The starting design was a nanobody of 120 residues that had no reliably predicted position on its target, a glutaredoxin domain-containing protein from Micromonas.

Target sequence: MTRLTGLVSGKIESNDVVVWAKSWCPYCDKVKALFQTMEVTHLAVDLDKFNEEKALVKVLTEMTGQRTVPNVFIGGAHVGGCDDTMALKESGELQRMLKDLGVSFKDDA

Starting nanobody: EVQLAESGGGLVEPGGSLRLSCAASGRFFSLLTMGWGRQAPGKQRELVATIDHKGSTDYVDSVKGRFTISRDNAKNTVYLQMNSLKPEDTAVYYCNARRIGIGGRSIESWGQGTQVTVSS

Backbone model:
């Protein structure tokens, strides 16, 4: 019960950028590719590789209200899914957030 | 941690208008759900308007059609346009910010408040 919550919270707390994902999900691939192209250090966690997949999704859903992947956190703050992350990139807010955290990134514009 | 500073309160006649502003400092303004609450003398503070990070708004019935909440993410500012003010709108108005914190718990911040008085 609290073990999986602690695992999820621990990864969110210990990493500047966390992408909760599934290995087969094309929207997850888009978000991973965004951070790869920006040269942003990130932790991608493929939930489908865990026996506890359903329980981990339930923990994330209870924490955030979002049951879907990708489920993105930056600086411990919940960003949302693929569309939310891309919107932050397009508006320049993603870059500001990364700068505020001291996270290195490659600015393409 | 978000710090909030309200301005724009004052004395206004019934039927008048005021625009409140709230400057937010701290990280990640664009992810916050912002809002305005008010506390009238002898009453509990009530949240009257909210605007989420996507710009979706919600209002309590008593202010619908008269109050408009808006945000400017470039300026880290949220506004409350108050029209057709009534004496029952008299209260201290507080800016509110919310987000999901580590561990999934809602983290909420309130400002110091600005007085709005609607009186003849």
């Amino acid at each position: 019960m609290t073990r999986l919550t602690g695992l999820v919270s621990g990864k969110i707390e210990s990493n500047d950028v966390v992408v909760w994902a599934k290995s087969w999900c094309p929207y997850c691939d888009k978000v991973k590719a965004l951070f790869q192209t920006m040269e942003v250090t990130h932790l991608a966690v493929d939930l489908d590789k865990f026996n506890e997949e359903k329980a981990l999704v339930k923990v994330l859903t209870e924490m955030t209200g979002q049951r879907t992947v990708p489920n993105v956190f930056i600086g411990g703050a919940h960003v949302g899914g693929c569309d939310d992350t891309m919107a932050l990139k397009e508006s320049g807010e993603l870059q500001r957030m990364l700068k505020d955290l001291g996270v290195s990134f490659k600015d393409d514009a | 941690e978000v710090q909030l500073a309200e301005s724009g309160g004052g004395l206004v006649e019934p039927g008048g208008s005021l625009r409140l502003s709230c400057a937010a400092s701290g990280r990640f303004f664009s992810l916050l759900t912002m809002g305005w609450g008010r506390q009238a003398p002898g009453k509990q503070r009530e949240l009257v308007a909210t605007i989420d990070h996507k710009g979706s708004t919600d209002y309590v019935d008593s202010v619908k059609g008269r109050f408009t909440i808006s945000r400017d993410n470039a300026k880290n500012t949220v506004y409350l346009q108050m029209n057709s003010l009534k004496p029952e709108d008299t209260a201290v108005y507080y800016c509110n910010a919310r987000r999901i914190g580590i561990g999934g718990r809602s983290i909420e911040s309130w400002g110091q408040g600005t007085q709005v008085t609607v009186s003849s």

Every structure and every effect on binding described here was predicted by computation, not measured. Residues are numbered sequentially along each chain, without an antibody numbering scheme. Each step edited the working design, the best nanobody so far, and was compared with it.

## Step 1: Positions 53 and 105

The first edits were p.His53Arg in CDR2 and p.Arg105Gly in CDR3. Without a dependable pose, neither old residue could be assigned contacts. Predicted binding was improved, and the pair entered the working design.

Arg53 hydrogen-bonded to the backbone of target His78 and Val79, while Gly105 had no lasting contact. Arginine's long side chain can donate hydrogen bonds to exposed carbonyls and may have anchored the nanobody, although the edits were not tested separately.

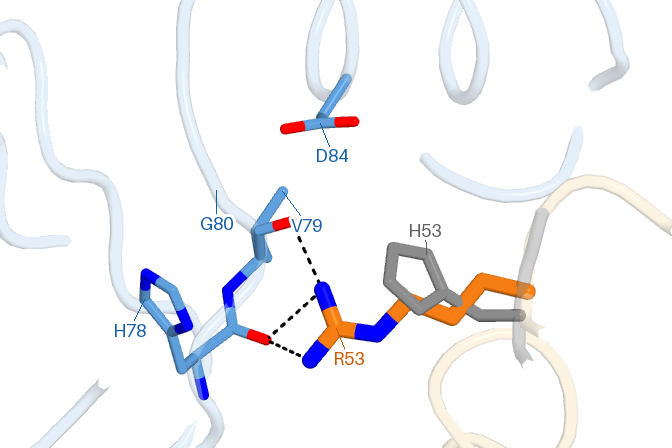
The p.His53Arg edit near target His78, Val79 and Asp84, with the old side chain gray, the new one orange and target residues blue. Here and below, any dashes link polar atoms that lie close in one sampled model; a bond that most other predictions lack is treated as absent in the text.

## Step 2: Positions 28 and 103

Next, p.Phe28Arg in CDR1 was combined with p.Gly103Val in CDR3. Phe28 had rested against target Gly75, Ala77, Met97 and Leu101, and Gly103 had brushed target Met63. The variant came out far behind in the prediction and was discarded.

No reliable pose remained. A charge probably suited this largely nonpolar patch poorly, but valine may also have restricted the CDR3 backbone.

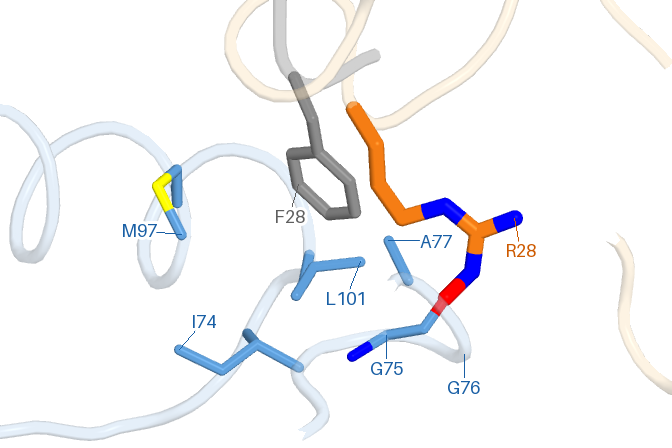
The p.Phe28Arg edit beside target Ala77, Met97 and Leu101.

## Step 3: Position 104

The edit p.Gly104Arg replaced a CDR3 glycine that had only grazed target Glu62 and Met63. Predicted affinity increased greatly, and the edit was kept.

Arg104 itself merely skimmed target Gly75. Elsewhere, binder Ile100 gained packing against target Thr64 and His78 and a backbone hydrogen bond with His78, while binder Phe28 left Gly75. The benefit seemed indirect: replacing a flexible glycine may have favored a loop shape that seated Ile100.

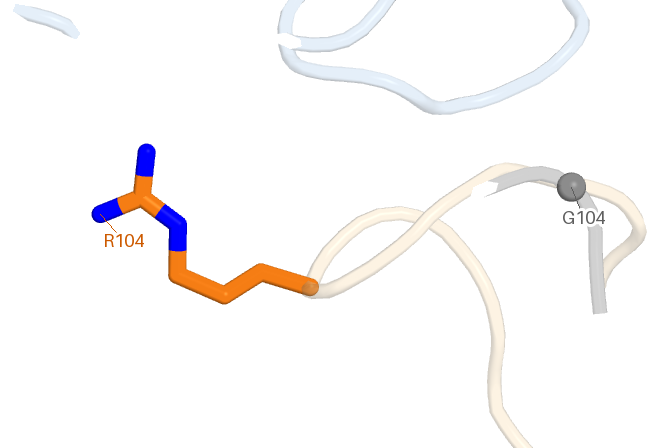
The p.Gly104Arg edit, with the old binder laid onto the new pose and no target residue near enough to draw.

## Step 4: Position 102

In CDR3, p.Ile102Val shortened a side chain that had packed against target Ser9's neighbors Ile12 and Glu13 and against Met63, while its backbone bonded to target Gly76. The modelled interaction got stronger, and valine was carried forward.

Val102 preserved these contacts and added Ser9. Binder Arg104 now formed a salt bridge with target Asp16, packed against target Gly75 and hydrogen-bonded to its backbone. The smaller side chain apparently let the loop settle so that the arginine reached its partners.

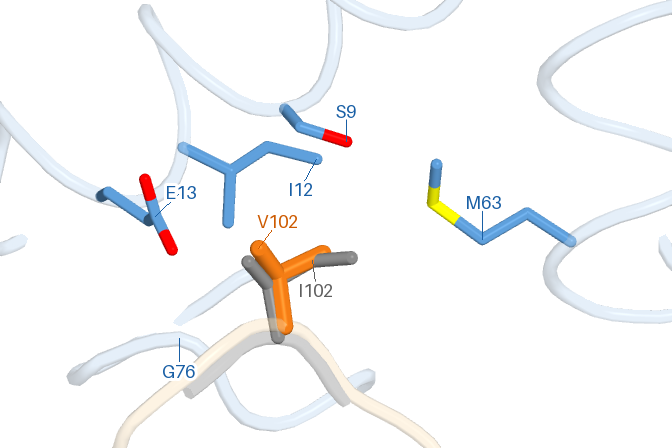
The p.Ile102Val edit among target Ser9, Ile12, Glu13, Met63 and Gly76.

## Step 5: Positions 30 and 53

Here p.Ser30Tyr in CDR1 accompanied the reversion p.Arg53His. Ser30 had packed against and hydrogen-bonded to target Glu93, and Arg53 had held the backbone of target His78 and Val79. Predicted binding was sharply reduced, so neither edit stayed.

Tyr30 touched Glu93 without the hydrogen bond, and His53 scarcely reached target Val79 and Asp84. Binder Arg104 also lost its bond to target Gly75. Losing polar anchors in all three loops plausibly explained the decline.

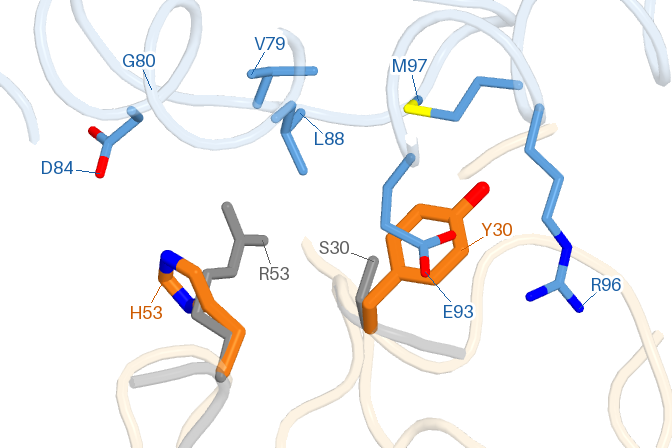
The p.Ser30Tyr and p.Arg53His edits near target Val79, Asp84 and Glu93.

## Step 6: Positions 28 and 103

This step paired p.Phe28Ile with p.Gly103Tyr. Phe28 had lain against target Met97 and Leu101, while Gly103 had lightly touched target Glu13. The modelled interface deteriorated severely, and the working design stood.

The variant could not be placed with confidence. Isoleucine is nonpolar but lacks phenylalanine's broad ring, and tyrosine added bulk to CDR3; either could have been responsible.

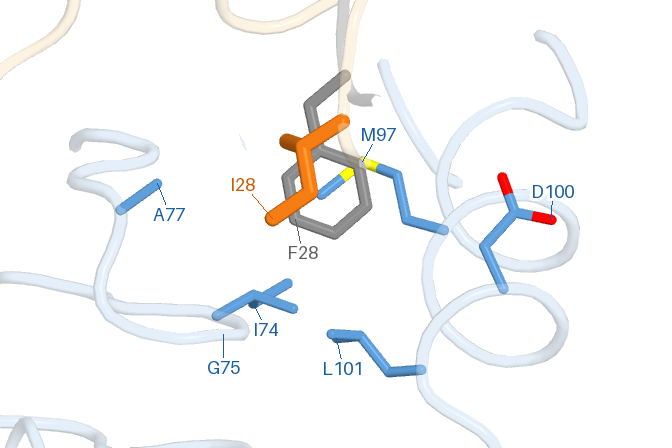
The p.Phe28Ile edit facing target Ile74, Met97 and Leu101.

## Step 7: Positions 27 and 99

The edits were p.Arg27His in CDR1 and p.Arg99Val in CDR3. Arg27 had packed against target Asp100 and bonded to its backbone, and Arg99 had leaned on target Ala77. Predicted affinity decreased steeply, and both were dropped.

His27 still packed against and hydrogen-bonded to Asp100, but Val99 hardly met Ala77. Binder Phe28 lost target Leu101, although binder Gly105 gained a backbone bond with target Gly75. Poorer packing may have outweighed that gain.

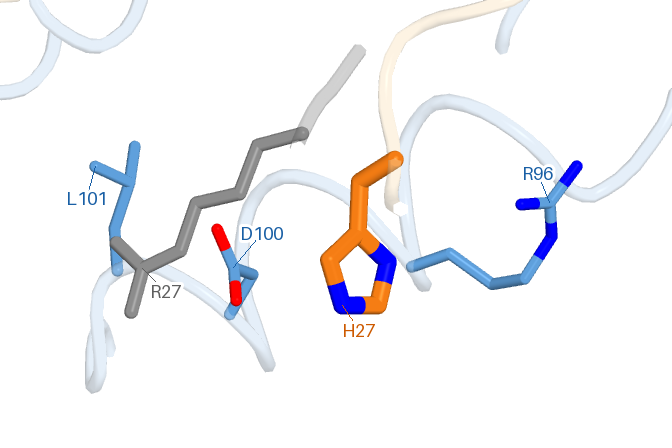
The p.Arg27His edit beside target Arg96, Asp100 and Leu101.

## Step 8: Positions 102 and 103

Two neighbors changed through p.Val102Ser and p.Gly103Leu. Val102 had contacted target Ser9, Ile12, Glu13, Met63 and Gly76, whereas Gly103 had just brushed Glu13. The pair finished well behind in the prediction and was set aside.

Ser102 only grazed Met63 and Gly76, and Leu103 took over the packing against Ser9, Ile12 and Glu13. Binder Ile100 lost its packing on target His78, and binder Arg104 lost its salt bridge and hydrogen bond. Covering the same patch from the next position seemed to displace the loop.

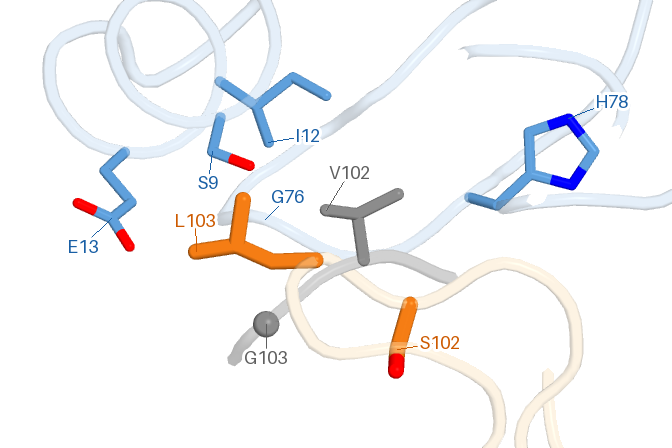
The p.Val102Ser and p.Gly103Leu edits near target Ser9, Ile12 and Glu13, with the old binder laid onto the new pose.

## Step 9: Position 53

On its own, p.Arg53Leu replaced the side chain bonded to the backbone of target His78 and Val79. The modelled interaction got much weaker, and arginine was retained.

Leu53 packed against target Val79 and Met97, and the pose shifted. Binder Phe28 and Ser30 moved toward target Asp100, giving up packing on Met97 and the bond to Glu93, respectively. Leucine's side chain cannot donate hydrogen bonds, so this isolated edit suggested that Arg53 held the nanobody in register.

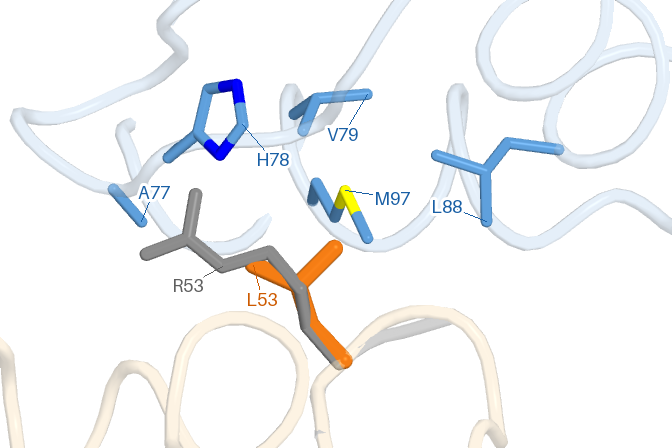
The p.Arg53Leu edit near target His78, Val79 and Met97, with the old binder laid onto the new pose.

## Step 10: Position 100

With p.Ile100Val, the binder shortened a residue that had packed against target Thr64 and His78 and shared a backbone bond with His78. Predicted binding was essentially unchanged, and the working design kept isoleucine.

Val100 made the same contacts. Both side chains are nonpolar and beta-branched, and isoleucine's extra carbon appeared to add little.

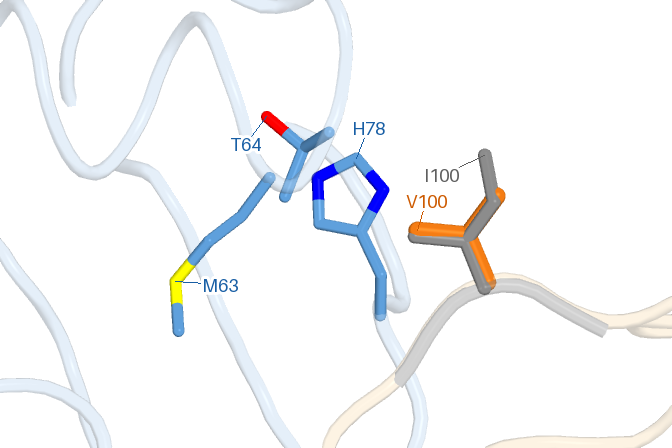
The p.Ile100Val edit beside target Met63, Thr64 and His78.

## Step 11: Position 101

The edit p.Gly101Gln added a side chain where CDR3 had skimmed target Gly76, Ala77 and His78. The modelled interface deteriorated markedly, so glycine stayed.

Gln101 bonded to the backbone of target Gly75 and packed against Gly76, and binder Val102 gained target Phe73. However, Val102 lost target Met63, binder Arg99 lost target Ala77, and binder Ser30 lost its bond to target Glu93. Glycine probably allowed a close approach that glutamine disturbed.

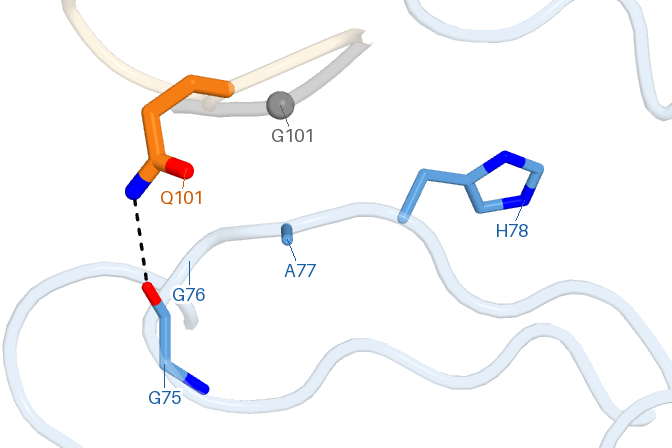
The p.Gly101Gln edit along target Gly75, Gly76, Ala77 and His78.

## Step 12: Positions 100 and 102

In this step, p.Ile100Pro joined the reversion p.Val102Ile. Ile100 had engaged target Thr64 and His78, and Val102 had contacted target Ser9, Ile12, Glu13, Met63 and Gly76. Predicted affinity decreased substantially, and the pair was rejected.

Pro100 stopped packing against His78 but kept Thr64 and the backbone bond. Ile102 matched valine's contacts, yet binder Arg104 lost its hold on target Asp16 and Gly75. This echoed the design before step 4 and implicated isoleucine, though proline's rigidity may have contributed.

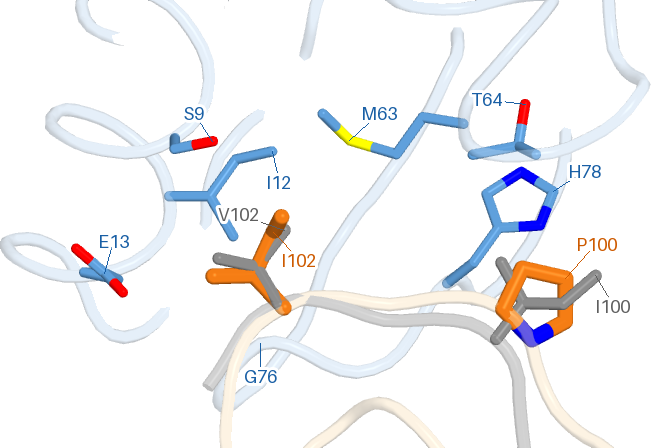
The p.Ile100Pro and p.Val102Ile edits near target Ile12, Met63, Thr64 and His78.

## Step 13: Positions 30 and 31

CDR1 received p.Ser30Arg and p.Leu31Asn. Ser30 had bonded to target Glu93, and Leu31 had packed against target Val79 and Met97. Predicted binding was greatly reduced, and neither edit was adopted.

No dependable pose emerged. Asparagine may have suited the nonpolar surface poorly, or arginine may have been too long despite Glu93's complementary charge.

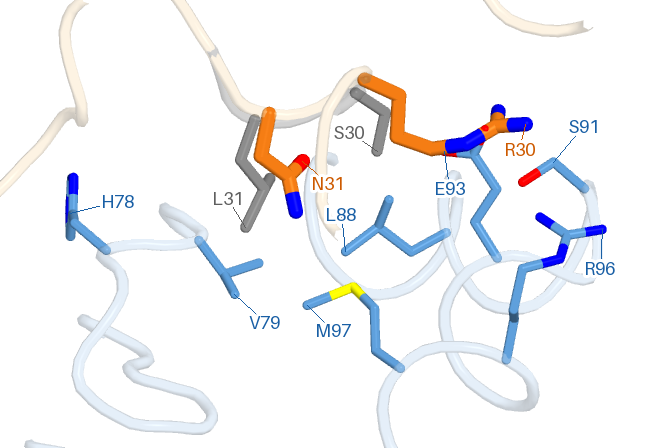
The p.Ser30Arg and p.Leu31Asn edits near target Val79, Glu93 and Met97, with the variant laid onto the earlier pose.

## Step 14: Positions 27 and 102

The next variant carried p.Arg27Asn and p.Val102Leu. Arg27 had engaged target Asp100, while Val102 had sat against target Ser9, Ile12, Glu13 and Met63 and bonded to Gly76. It came out far behind in the prediction and was abandoned.

Asn27 made only faint contact with Asp100. Leu102 kept all of valine's partners, and binder Gly105 gained a backbone bond with target Gly75. Lost packing at position 27 may have mattered, but the contacts did not account for so large a decline.

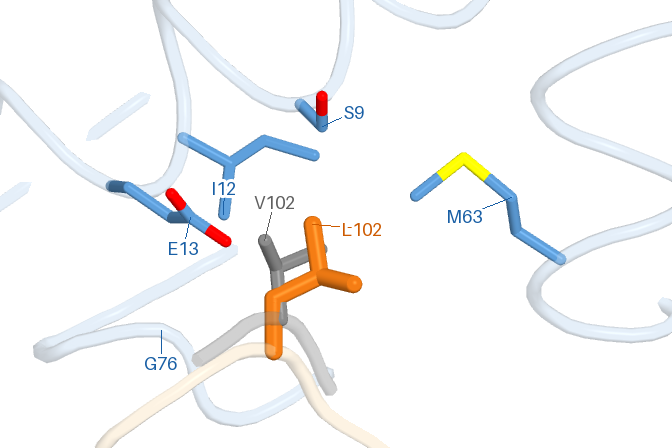
The p.Val102Leu edit among target Ser9, Ile12, Glu13 and Met63.

## Step 15: Positions 27 and 30

The edits p.Arg27Ile and p.Ser30His replaced residues that had packed against and hydrogen-bonded to target Asp100 and Glu93, respectively. The modelled interface improved, and both joined the working design.

Ile27 packed against Asp100 without a hydrogen bond, suggesting that bond was dispensable. His30 kept both interactions with Glu93 and also reached target Met97, while binder Leu31 lost target Val79. Histidine's ring may have helped by combining hydrogen bonding with broader packing, but neither edit was isolated.

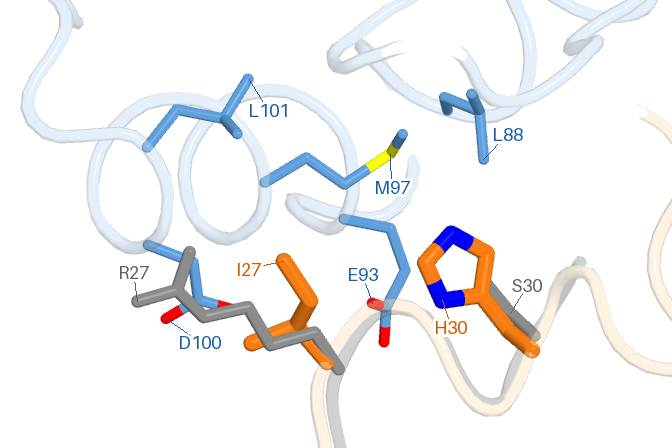
The p.Arg27Ile and p.Ser30His edits beside target Glu93, Met97 and Asp100.

## Step 16: Positions 53 and 100

Then p.Arg53Tyr was tried with p.Ile100Thr. Arg53 had bonded to the backbone of target His78 and Val79, and Ile100 had engaged target Thr64 and His78. The modelled interaction got considerably weaker, leaving the working design as it was.

Tyr53 only brushed target Val79 and Asp84, whereas Thr100 preserved isoleucine's contacts. Losing arginine's bonds was the likelier cause, as in step 9, though threonine's polarity could also have been costly.

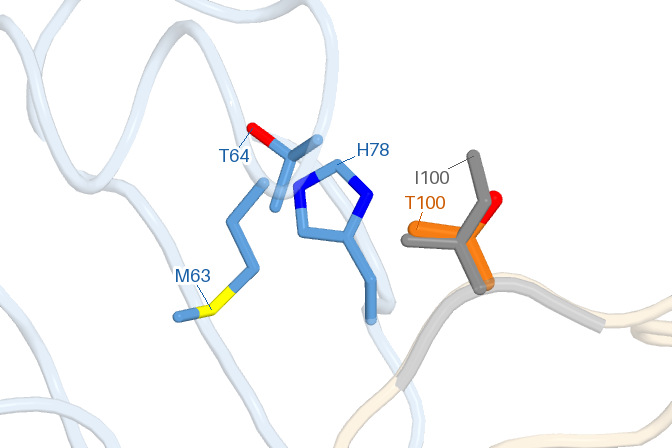
The p.Ile100Thr edit next to target Met63, Thr64 and His78.

## Step 17: Positions 28 and 101

The edits p.Phe28Thr and p.Gly101Ser came together. Phe28 had covered target Ile74, Ala77, Met97 and Leu101, and Gly101 had passed lightly over target Gly76, Ala77 and His78. Predicted affinity decreased sharply, and both were discarded.

The nanobody no longer had a reliable pose. Threonine probably left the nonpolar patch poorly covered, and serine may have crowded the target strand.

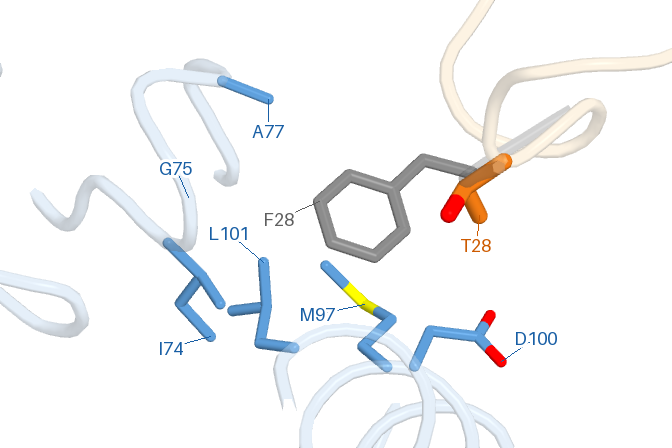
The p.Phe28Thr edit near target Ile74, Ala77, Met97 and Leu101, with the variant laid onto the earlier pose.

## The resulting design

The best design overall came from step 15 and carried p.Arg27Ile, p.Ser30His, p.His53Arg, p.Ile102Val, p.Gly104Arg and p.Arg105Gly. It had a confidently modelled interface and came out far ahead of the start in the prediction.

Final nanobody: EVQLAESGGGLVEPGGSLRLSCAASGIFFHLLTMGWGRQAPGKQRELVATIDRKGSTDYVDSVKGRFTISRDNAKNTVYLQMNSLKPEDTAVYYCNARRIGVGRGSIESWGQGTQVTVSS

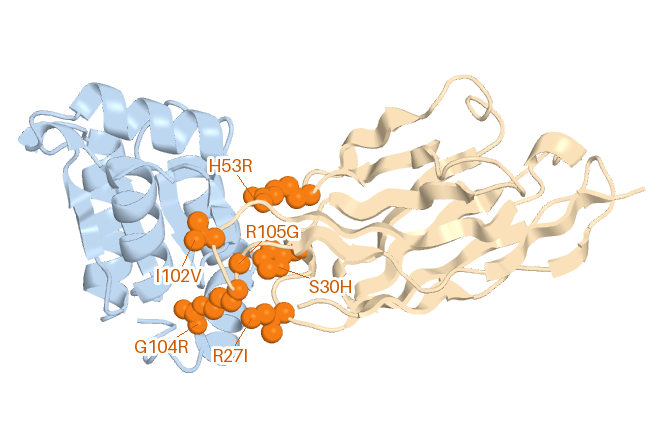
The whole final complex, with the target pale blue, the binder pale orange and side chains that differ from the start as orange spheres.

The predictions favored a binder that gripped the target's backbone from Gly75 to Val79 and packed against the nearby helices. In CDR3, this meant isoleucine or valine at 100 against target Thr64 and His78, glycine at 101, a compact valine at 102 against target Ile12 and Met63, and arginine at 104 reaching target Asp16 and Gly75. Binder Arg99 rested on target Ala77. In CDR2, Arg53 supplied hydrogen bonds to the target backbone, and Lys54, never edited, paired with target Asp84. In CDR1, the favored arrangement placed Phe28 on the nonpolar patch around target Met97 and Leu101, His30 bonded to target Glu93, and Ile27 against target Asp100.

The predictions argued against replacing binder Arg53, adding a side chain at 101, or enlarging Val102. Variants that altered Phe28, Leu31, Arg99 or Gly103 also fared poorly, though always alongside a second edit. Above all, they disfavored new contacts gained by displacing the established anchors.